Biochemist: The target is a PRC-barrel domain-containing protein from Halobacteria: MTVTFTDDDEGKEVVDASGNTLGLVTEIDGETAYVDPDPSLTDTIKADIGWSDSDSDAYTVDASAVETKASEKLHLRGNL

The starting antibody Fv, with VH and VL each numbered sequentially, is: VH: EVQLVESGGGLVQPGGSLRLSCAASGFTVRNFDMTWVRQAPGKGLEWIGYILARREKAYYASWAKSRSTISRDTSKNTVYLQMGSLRAEDMAVYYCARARGNNPAYLDAWGQGTTVTVSS VL: AIRMTQSPSSFSASTGDRVTITCQASESVSSFLSWYQQKPGKAPKLLIYYISYLQSGVPSRFSGSGSGTDFTLTISSLQPEDFATYYCAQFTFKGERQLVFGGGTKVEIK

In silico complex, binder last:
Amino acid sequence: MTVTFTDDDEGKEVVDASGNTLGLVTEIDGETAYVDPDPSLTDTIKADIGWSDSDSDAYTVDASAVETKASEKLHLRGNL
Amino acid sequence: EVQLVESGGGLVQPGGSLRLSCAASGFTVRNFDMTWVRQAPGKGLEWIGYILARREKAYYASWAKSRSTISRDTSKNTVYLQMGSLRAEDMAVYYCARARGNNPAYLDAWGQGTTVTVSS
Amino acid sequence: AIRMTQSPSSFSASTGDRVTITCQASESVSSFLSWYQQKPGKAPKLLIYYISYLQSGVPSRFSGSGSGTDFTLTISSLQPEDFATYYCAQFTFKGERQLVFGGGTKVEIK
Repeated sequence: MTVTFTDDDEGKEVVDASGNTLGLVTEIDGETAYVDPDPSLTDTIKADIGWSDSDSDAYTVDASAVETKASEKLHLRGNL
Repeated sequence: EVQLVESGGGLVQPGGSLRLSCAASGFTVRNFDMTWVRQAPGKGLEWIGYILARREKAYYASWAKSRSTISRDTSKNTVYLQMGSLRAEDMAVYYCARARGNNPAYLDAWGQGTTVTVSS
Repeated sequence: AIRMTQSPSSFSASTGDRVTITCQASESVSSFLSWYQQKPGKAPKLLIYYISYLQSGVPSRFSGSGSGTDFTLTISSLQPEDFATYYCAQFTFKGERQLVFGGGTKVEIK
């Protein structure tokens, strides 16, 4: 099932299936969450999760990549 | 090299209006949240508002909402602040700033500012 | 509305001193806290983002820490070029979107 994003999801942490923090949601636009990456993520880790700095201006998560929404977190699906 | 250059300051009359420009170079303005901050003489920094990357949507401090408009002209790589109903307390240096990683909390590039003086 | 209270408002210190500036939020702050330096006649400069991370080009003598409502900027060994005013800032999505600056702390070199 695909979750529905709302403006209330702004400011939530994005976490991977293992619970590691990937970043913070700064904007919701339809089915897209814009994310400020966690400063601890290396360029290699960002590239591995599809966050290239070639556009430098947009790190995103699709609603289809989210398994569950919690009050303060978006939990991403595993094996993606 | 990232640069922001504000212009359009000067002497205005009470009740008048201002239109400030922020010309950017070294990056594409459309791709960043762009922020206006002001500083009255001898005072601290005061947030005015910002315009979202990629969209025409802007957000304002409560005191600024009724008389301020932030807009962007992507063809000129420029952000604007319009403010009406000016008063003495609007006398300030006005800065534009770029948000780091489109995170409105972290303003990683600032212009030198443009000074607005409101006549008495 | 969110308020940020900085302490002290000003003080004098000597080169080599450890300097501590505090910032207290009226409501709990998550990760959206930053610190800025402003020298007289100049624009502010981002020092610290994400509470504790140094902006590129900022000397390692600067550090940030804190959680909840209480945050600290530390300069481990004050240098002459650190004479400036320092501001904390918090951004929040709760209620209205807001970026709120602290009142500032002026550091004067003796």

Structural biologist: All structures and binding effects here are computed rather than measured.

Biochemist: What does VH R100S+N102P do?

Structural biologist: The modelled interface deteriorates sharply. VH Arg100 grazes target Asp36 and VH Asn102 makes a backbone hydrogen bond to target Thr26, but the variant cannot be placed reliably. Proline may constrain CDR-H3 unfavorably, though neither substitution is isolated.

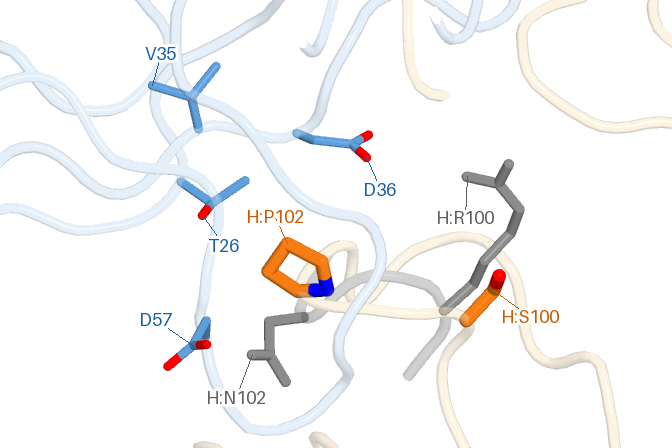
VH R100S+N102P near target Thr26 and Asp36, with old side chains gray, new ones orange and target residues blue. The close-ups each come from a single predicted structure, whose polar contacts are dashed; some don't hold up in repeat predictions, and the text doesn't count them.

Biochemist: And VH R30S+R100Y?

Structural biologist: That is less likely to bind, by the model. Neither new residue makes steady contact, and VH Arg54 loses target Glu27 and Tyr34. Removing positive charge may be costly against such an acidic target.

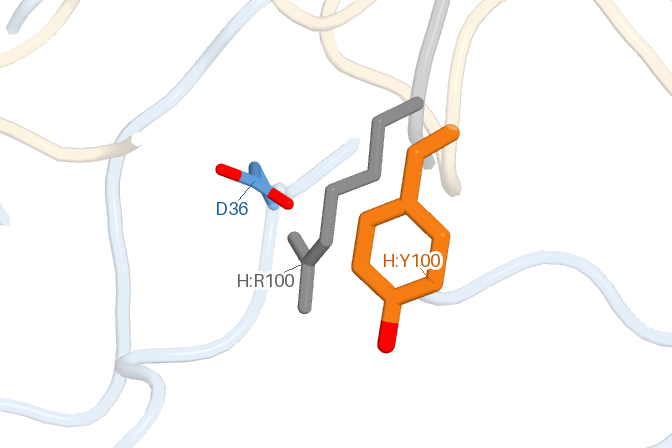
VH R100Y beside target Asp36.

Biochemist: What about VH F32K + VL Y50F?

Structural biologist: The prediction is essentially unchanged, so the start remains the working design. VH position 32 makes no steady contact either way. VL Phe50 still lies against target Leu24, Asp38 and Pro39 but loses the hydrogen bond to Asp38, suggesting the hydroxyl is dispensable.

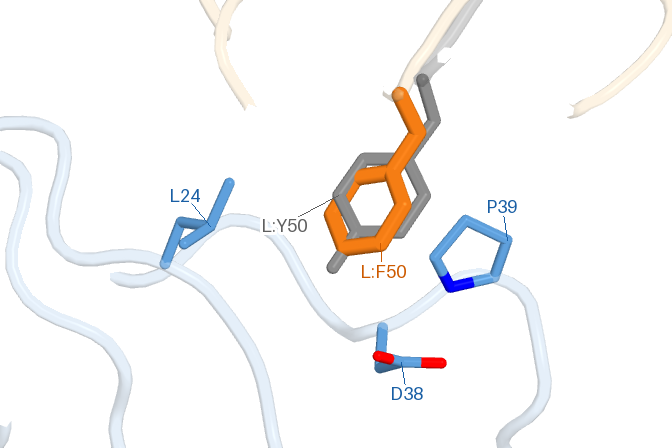
VL Y50F with target Leu24, Asp38 and Pro39.

Biochemist: How does VH N31Y+R54V+N103K fare?

Structural biologist: Much worse, with no dependable modelled complex. It removes VH Arg54, which pairs with target Glu27, and VH Asn103, which touches target Thr26 and hydrogen-bonds to Asp36. Either loss could matter.

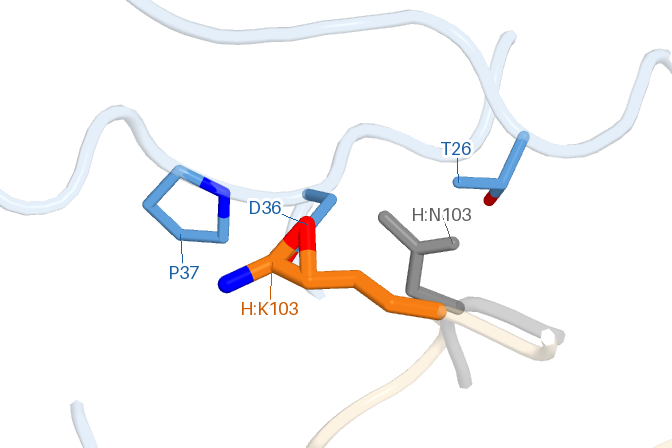
VH N103K near target Thr26 and Asp36.

Biochemist: Next is VH L52S+R54I, in CDR-H2.

Structural biologist: The modelled interface improves, and this becomes the working design. VH Ser52 hydrogen-bonds to target Glu27, which leucine only rested against. VH Ile54 gives up arginine's salt bridge but nestles against target Glu27 and Tyr34, while VH Arg55 gains a hydrogen bond to the target's Ile28 backbone. Smaller side chains may let the loop settle closer.

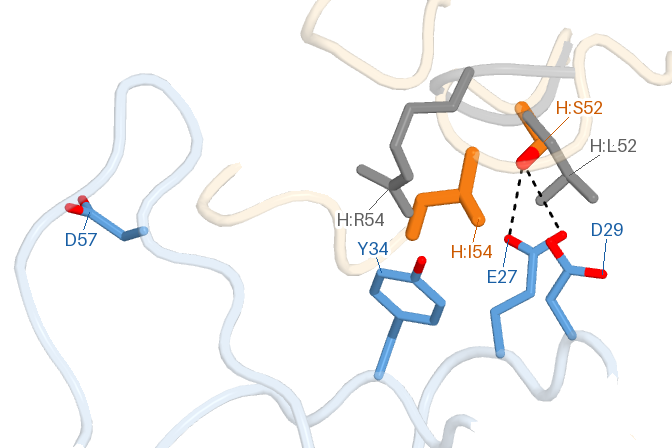
VH L52S+R54I with target Glu27 and Tyr34.

Biochemist: What happens with VH R55L + VL S30P+Y50F?

Structural biologist: Binding becomes less likely, by the model. VH Arg55 forms salt bridges with target Asp7, Glu10 and Glu27, whereas leucine merely leans on Glu27 and Asp29. That lost charge is the likeliest cause, although VL Phe50 also gives up its hydrogen bond.

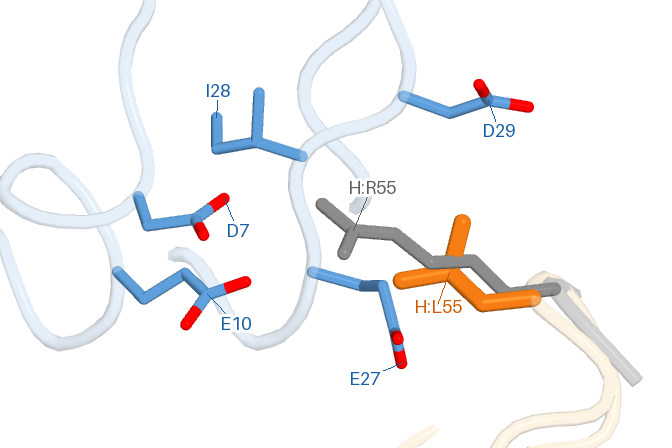
VH R55L among target Asp7, Glu10, Glu27 and Asp29.

Biochemist: And VL S30A+F93I?

Structural biologist: The modelled interface deteriorates. In CDR-L3, Phe93 covers target Glu10, Gly11 and Thr26; isoleucine misses Gly11, and VL positions 30 and 32 lose touch with it too. Glycine leaves exposed backbone that a flat ring may cover better.

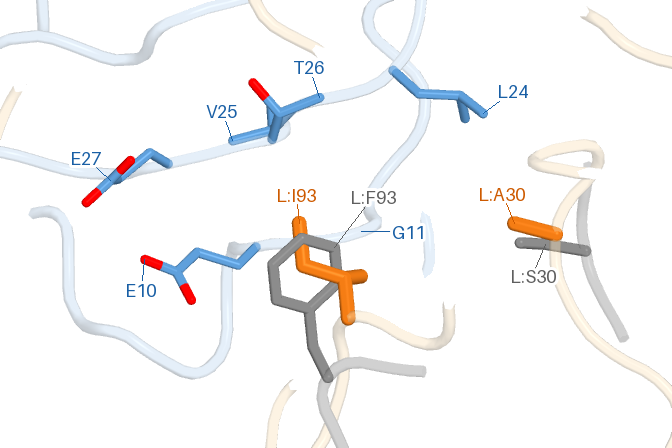
VL S30A+F93I around target Glu10, Gly11 and Thr26.

Biochemist: What of VH T28E+N102D + VL S30P?

Structural biologist: The model rates it less likely to bind. VH Asp102 makes a backbone hydrogen bond to target Thr26, but VL Tyr50 slips off target Asp38. These contacts explain little; added negative charge may repel the target.

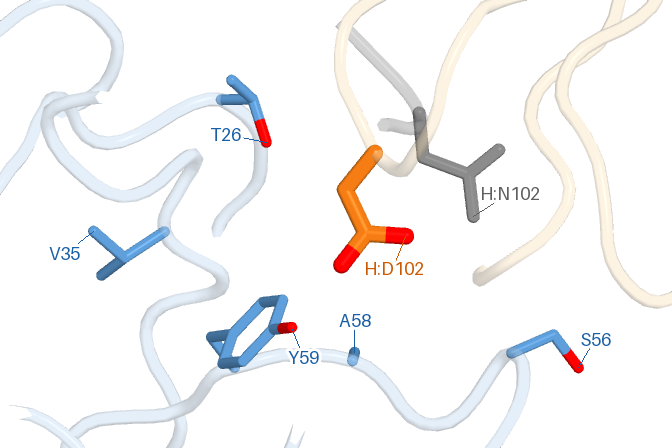
VH N102D near target Thr26 and Val35.

Biochemist: How about VH S52Y + VL S31D+F93Y?

Structural biologist: It is far less likely to bind, and the model finds no trustworthy arrangement. A bulky ring replaces VH Ser52 at target Glu27, an acid arrives near target Leu24, and VL Phe93 gains a hydroxyl. Their effects cannot be separated.

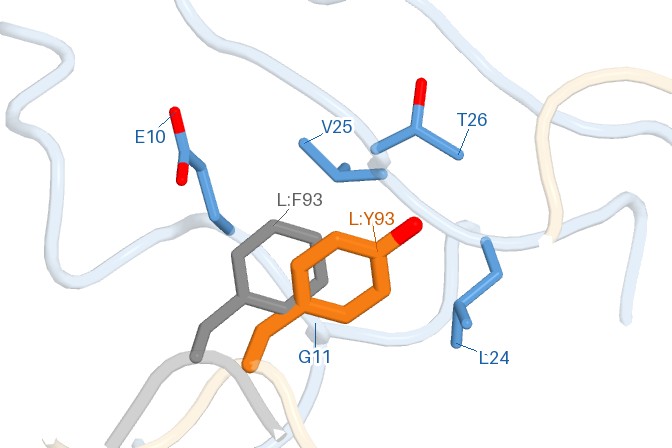
VL F93Y with target Glu10, Gly11 and Thr26.

Biochemist: What does VH G101I + VL Y50F give?

Structural biologist: A large deterioration of the modelled interface. VH Ile101 reaches target Ala58, VH Asn103 leaves target Thr26, and VL Phe50 retains only target Pro39. Since Y50F appears tolerated in an earlier round, I suspect that replacing glycine distorts CDR-H3.

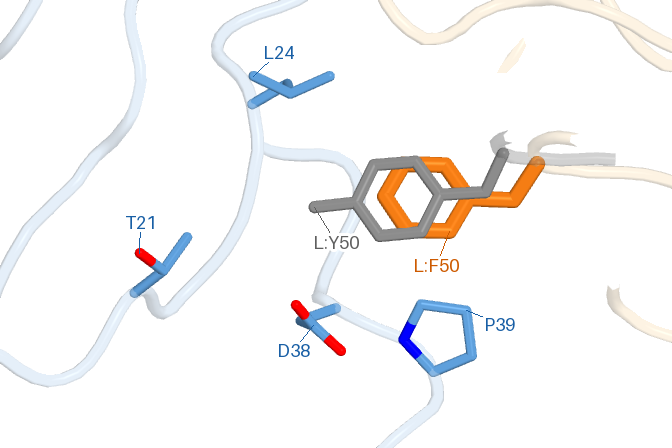
VL Y50F near target Leu24, Asp38 and Pro39.

Biochemist: And VL S30H+Y50R?

Structural biologist: The modelled interface holds level, and the working design stays. VL Arg50 trades contact with target Pro39 for salt bridges to Glu13 and Asp38, apparently an even exchange. VL His30 only brushes target Glu72.

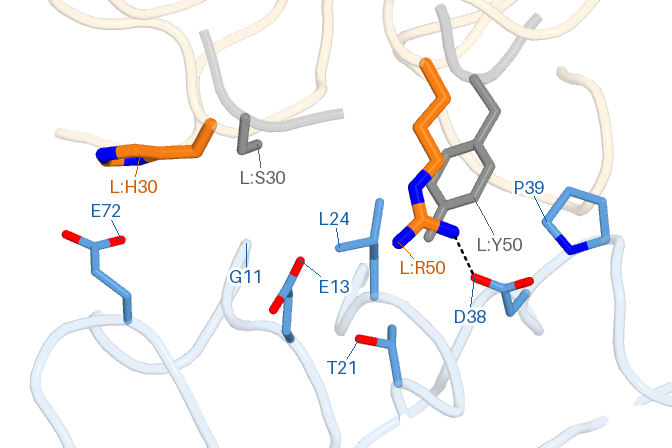
VL S30H+Y50R with target Glu13, Asp38 and Glu72.

Biochemist: What comes of VL S31A+R97K?

Structural biologist: This is more likely to bind, by the model, and both substitutions join the working design. VL Ala31 sits against target Leu24, which serine only skimmed, plausibly a better nonpolar match. VL Lys97 preserves the salt bridge to target Glu10, though VH Arg55 loses its bridge to Glu27.

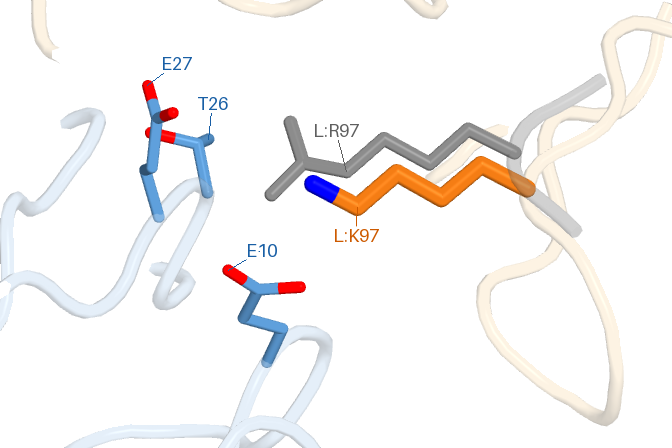
VL R97K beside target Glu10.

Biochemist: Then VH S52D + VL Y53H?

Structural biologist: The modelled interface deteriorates badly. VH Asp52 puts a negative charge beside target Glu27, where serine offered a hydrogen bond. VL His53 still meets target Pro39, so repulsion looks the more probable cause.

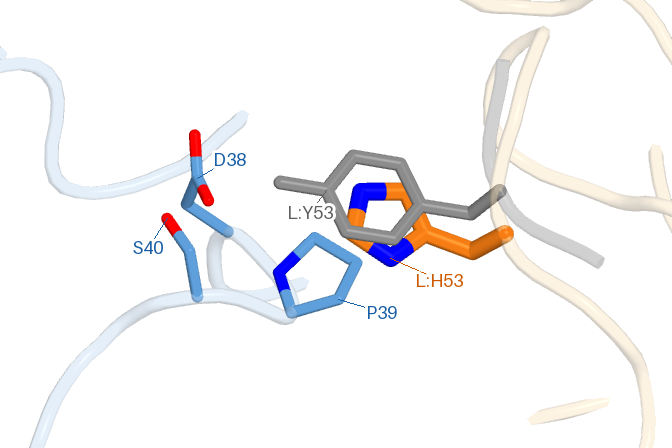
VL Y53H beside target Pro39.

Biochemist: How does VL Y53E+F93N do?

Structural biologist: By the model, it is much less likely to bind. VL Asn93 hydrogen-bonds to the backbone of target Val25 and Thr26 but abandons Gly11. VL Glu53 keeps target Pro39 while bringing an acid near Asp38. The new hydrogen bonds seem poor compensation for lost rings and added charge.

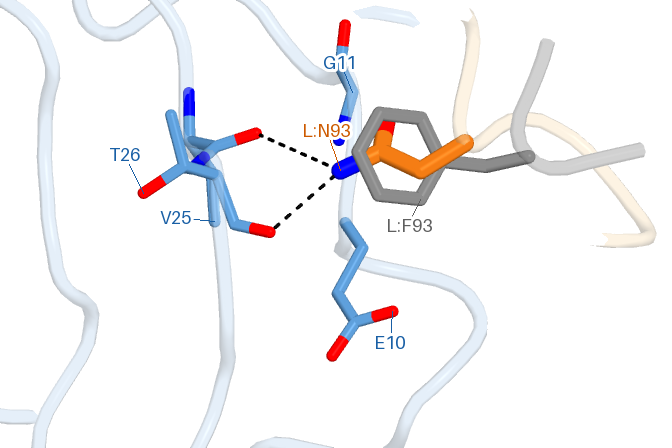
VL F93N with target Gly11, Val25 and Thr26.

Biochemist: What about VL Y50R+K97R?

Structural biologist: The prediction hardly moves, and neither is kept. VL Arg50 again swaps target Pro39 for a salt bridge to Asp38, while VL Arg97 pairs with target Glu10 just as lysine does.

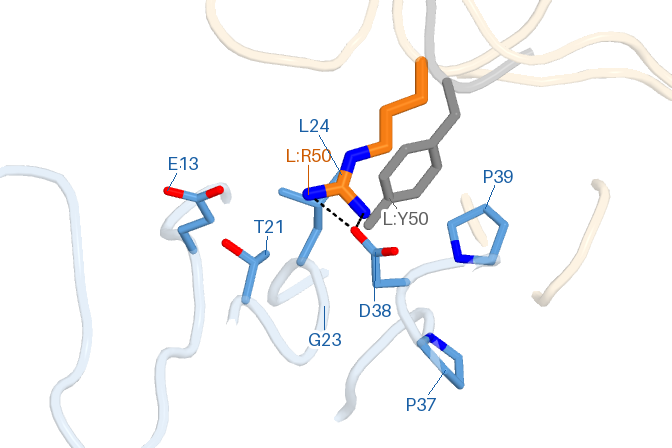
VL Y50R with target Leu24, Asp38 and Pro39.

Biochemist: And VH Y106K + VL Y53F+K97H?

Structural biologist: It is about as likely to bind, by the model, so the working design stands. VH Lys106 turns a glancing contact with target Asp36 into a salt bridge, while VL His97 reduces the bridge with target Glu10 to a hydrogen bond. VL Phe53 keeps target Pro39. Gains and losses may cancel.

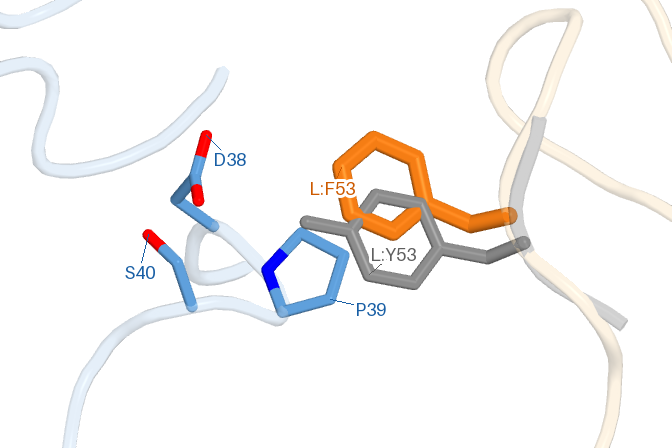
VL Y53F beside target Pro39.

Biochemist: What if VH S52L+I54R + VL K97R restores those starting residues?

Structural biologist: The modelled interface is neither better nor worse, and the reversions are not adopted. VH Leu52 and Arg54 make only faint contacts, but VH Arg55 trades target Asp7 for salt bridges to Glu27 and Asp29. Only VL S31A now differs from the start, which suggests that alanine matters and tempers the case for the CDR-H2 pair.

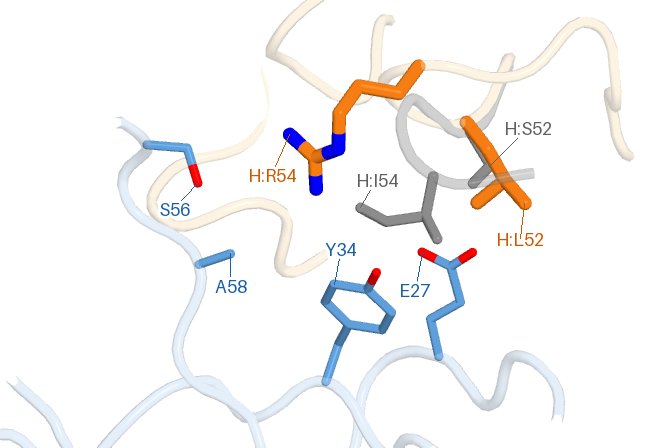
VH S52L+I54R near target Glu27 and Tyr34, with the old binder laid onto the new pose.

Biochemist: What does VH D33A + VL F32L+F93Y do?

Structural biologist: The modelled interface improves, making this the working design. VH Ala33 removes a negative charge close to target Glu27, and VH Ile54 and Arg55 gain backbone hydrogen bonds to that glutamate. VL Leu32 keeps target Leu24 but releases Gly11, while VL Tyr93 covers Glu10, Gly11 and Leu24. Relieved repulsion is a plausible reason, though no substitution is isolated. Tyr93 also appeared in a much poorer variant, where its companions may have been responsible.

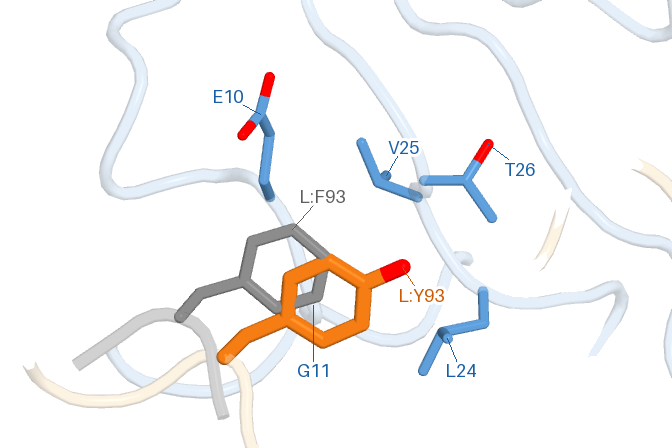
VL F93Y with target Glu10, Gly11 and Leu24.

Biochemist: Which design is best overall?

Structural biologist: That one, combining VH D33A+L52S+R54I with VL S31A+F32L+F93Y+R97K. It is far more likely to bind than the start, by the model, and its interface is confidently predicted: VH: EVQLVESGGGLVQPGGSLRLSCAASGFTVRNFAMTWVRQAPGKGLEWIGYISAIREKAYYASWAKSRSTISRDTSKNTVYLQMGSLRAEDMAVYYCARARGNNPAYLDAWGQGTTVTVSS VL: AIRMTQSPSSFSASTGDRVTITCQASESVSALLSWYQQKPGKAPKLLIYYISYLQSGVPSRFSGSGSGTDFTLTISSLQPEDFATYYCAQFTYKGEKQLVFGGGTKVEIK

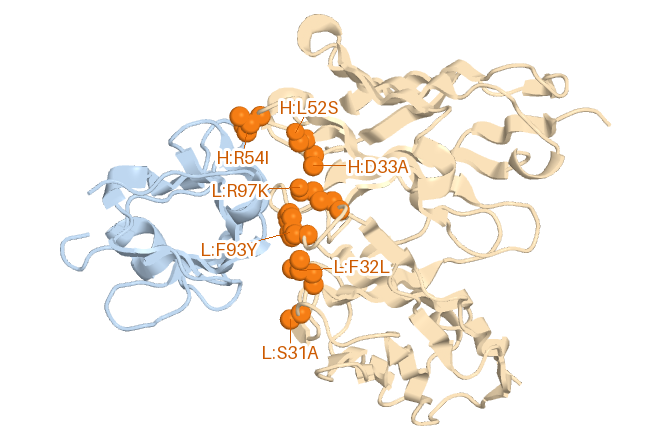
The final complex, with the target pale blue, the binder pale orange and side chains differing from the start as orange spheres.

Biochemist: So what does this target want from a binder?

Structural biologist: The predictions favor positive charges facing its acids: VH Arg55 and Lys57 at target Asp7, VL Lys94 at Glu72, and lysine or arginine at VL position 97 for Glu10. Around target Glu27, they favor an uncharged VH position 33, with Ser52 donating a hydrogen bond and Ile54 resting against target Tyr34, although the starting pair can do comparably. In CDR-H3, they favor keeping Gly101, and Asn103 for target Thr26 and Asp36.

On VL, the preference is for small or nonpolar residues at positions 31 and 32 against target Leu24, an aromatic ring at 93 over Gly11, and a ring at 53 against Pro39. VL position 50 tolerates tyrosine, phenylalanine or arginine.

The predictions argue against adding acids, especially near target Glu27, removing VH Arg55, or putting proline or branched bulk at the tip of CDR-H3. Because substitutions always come in groups here, each preference remains an inference.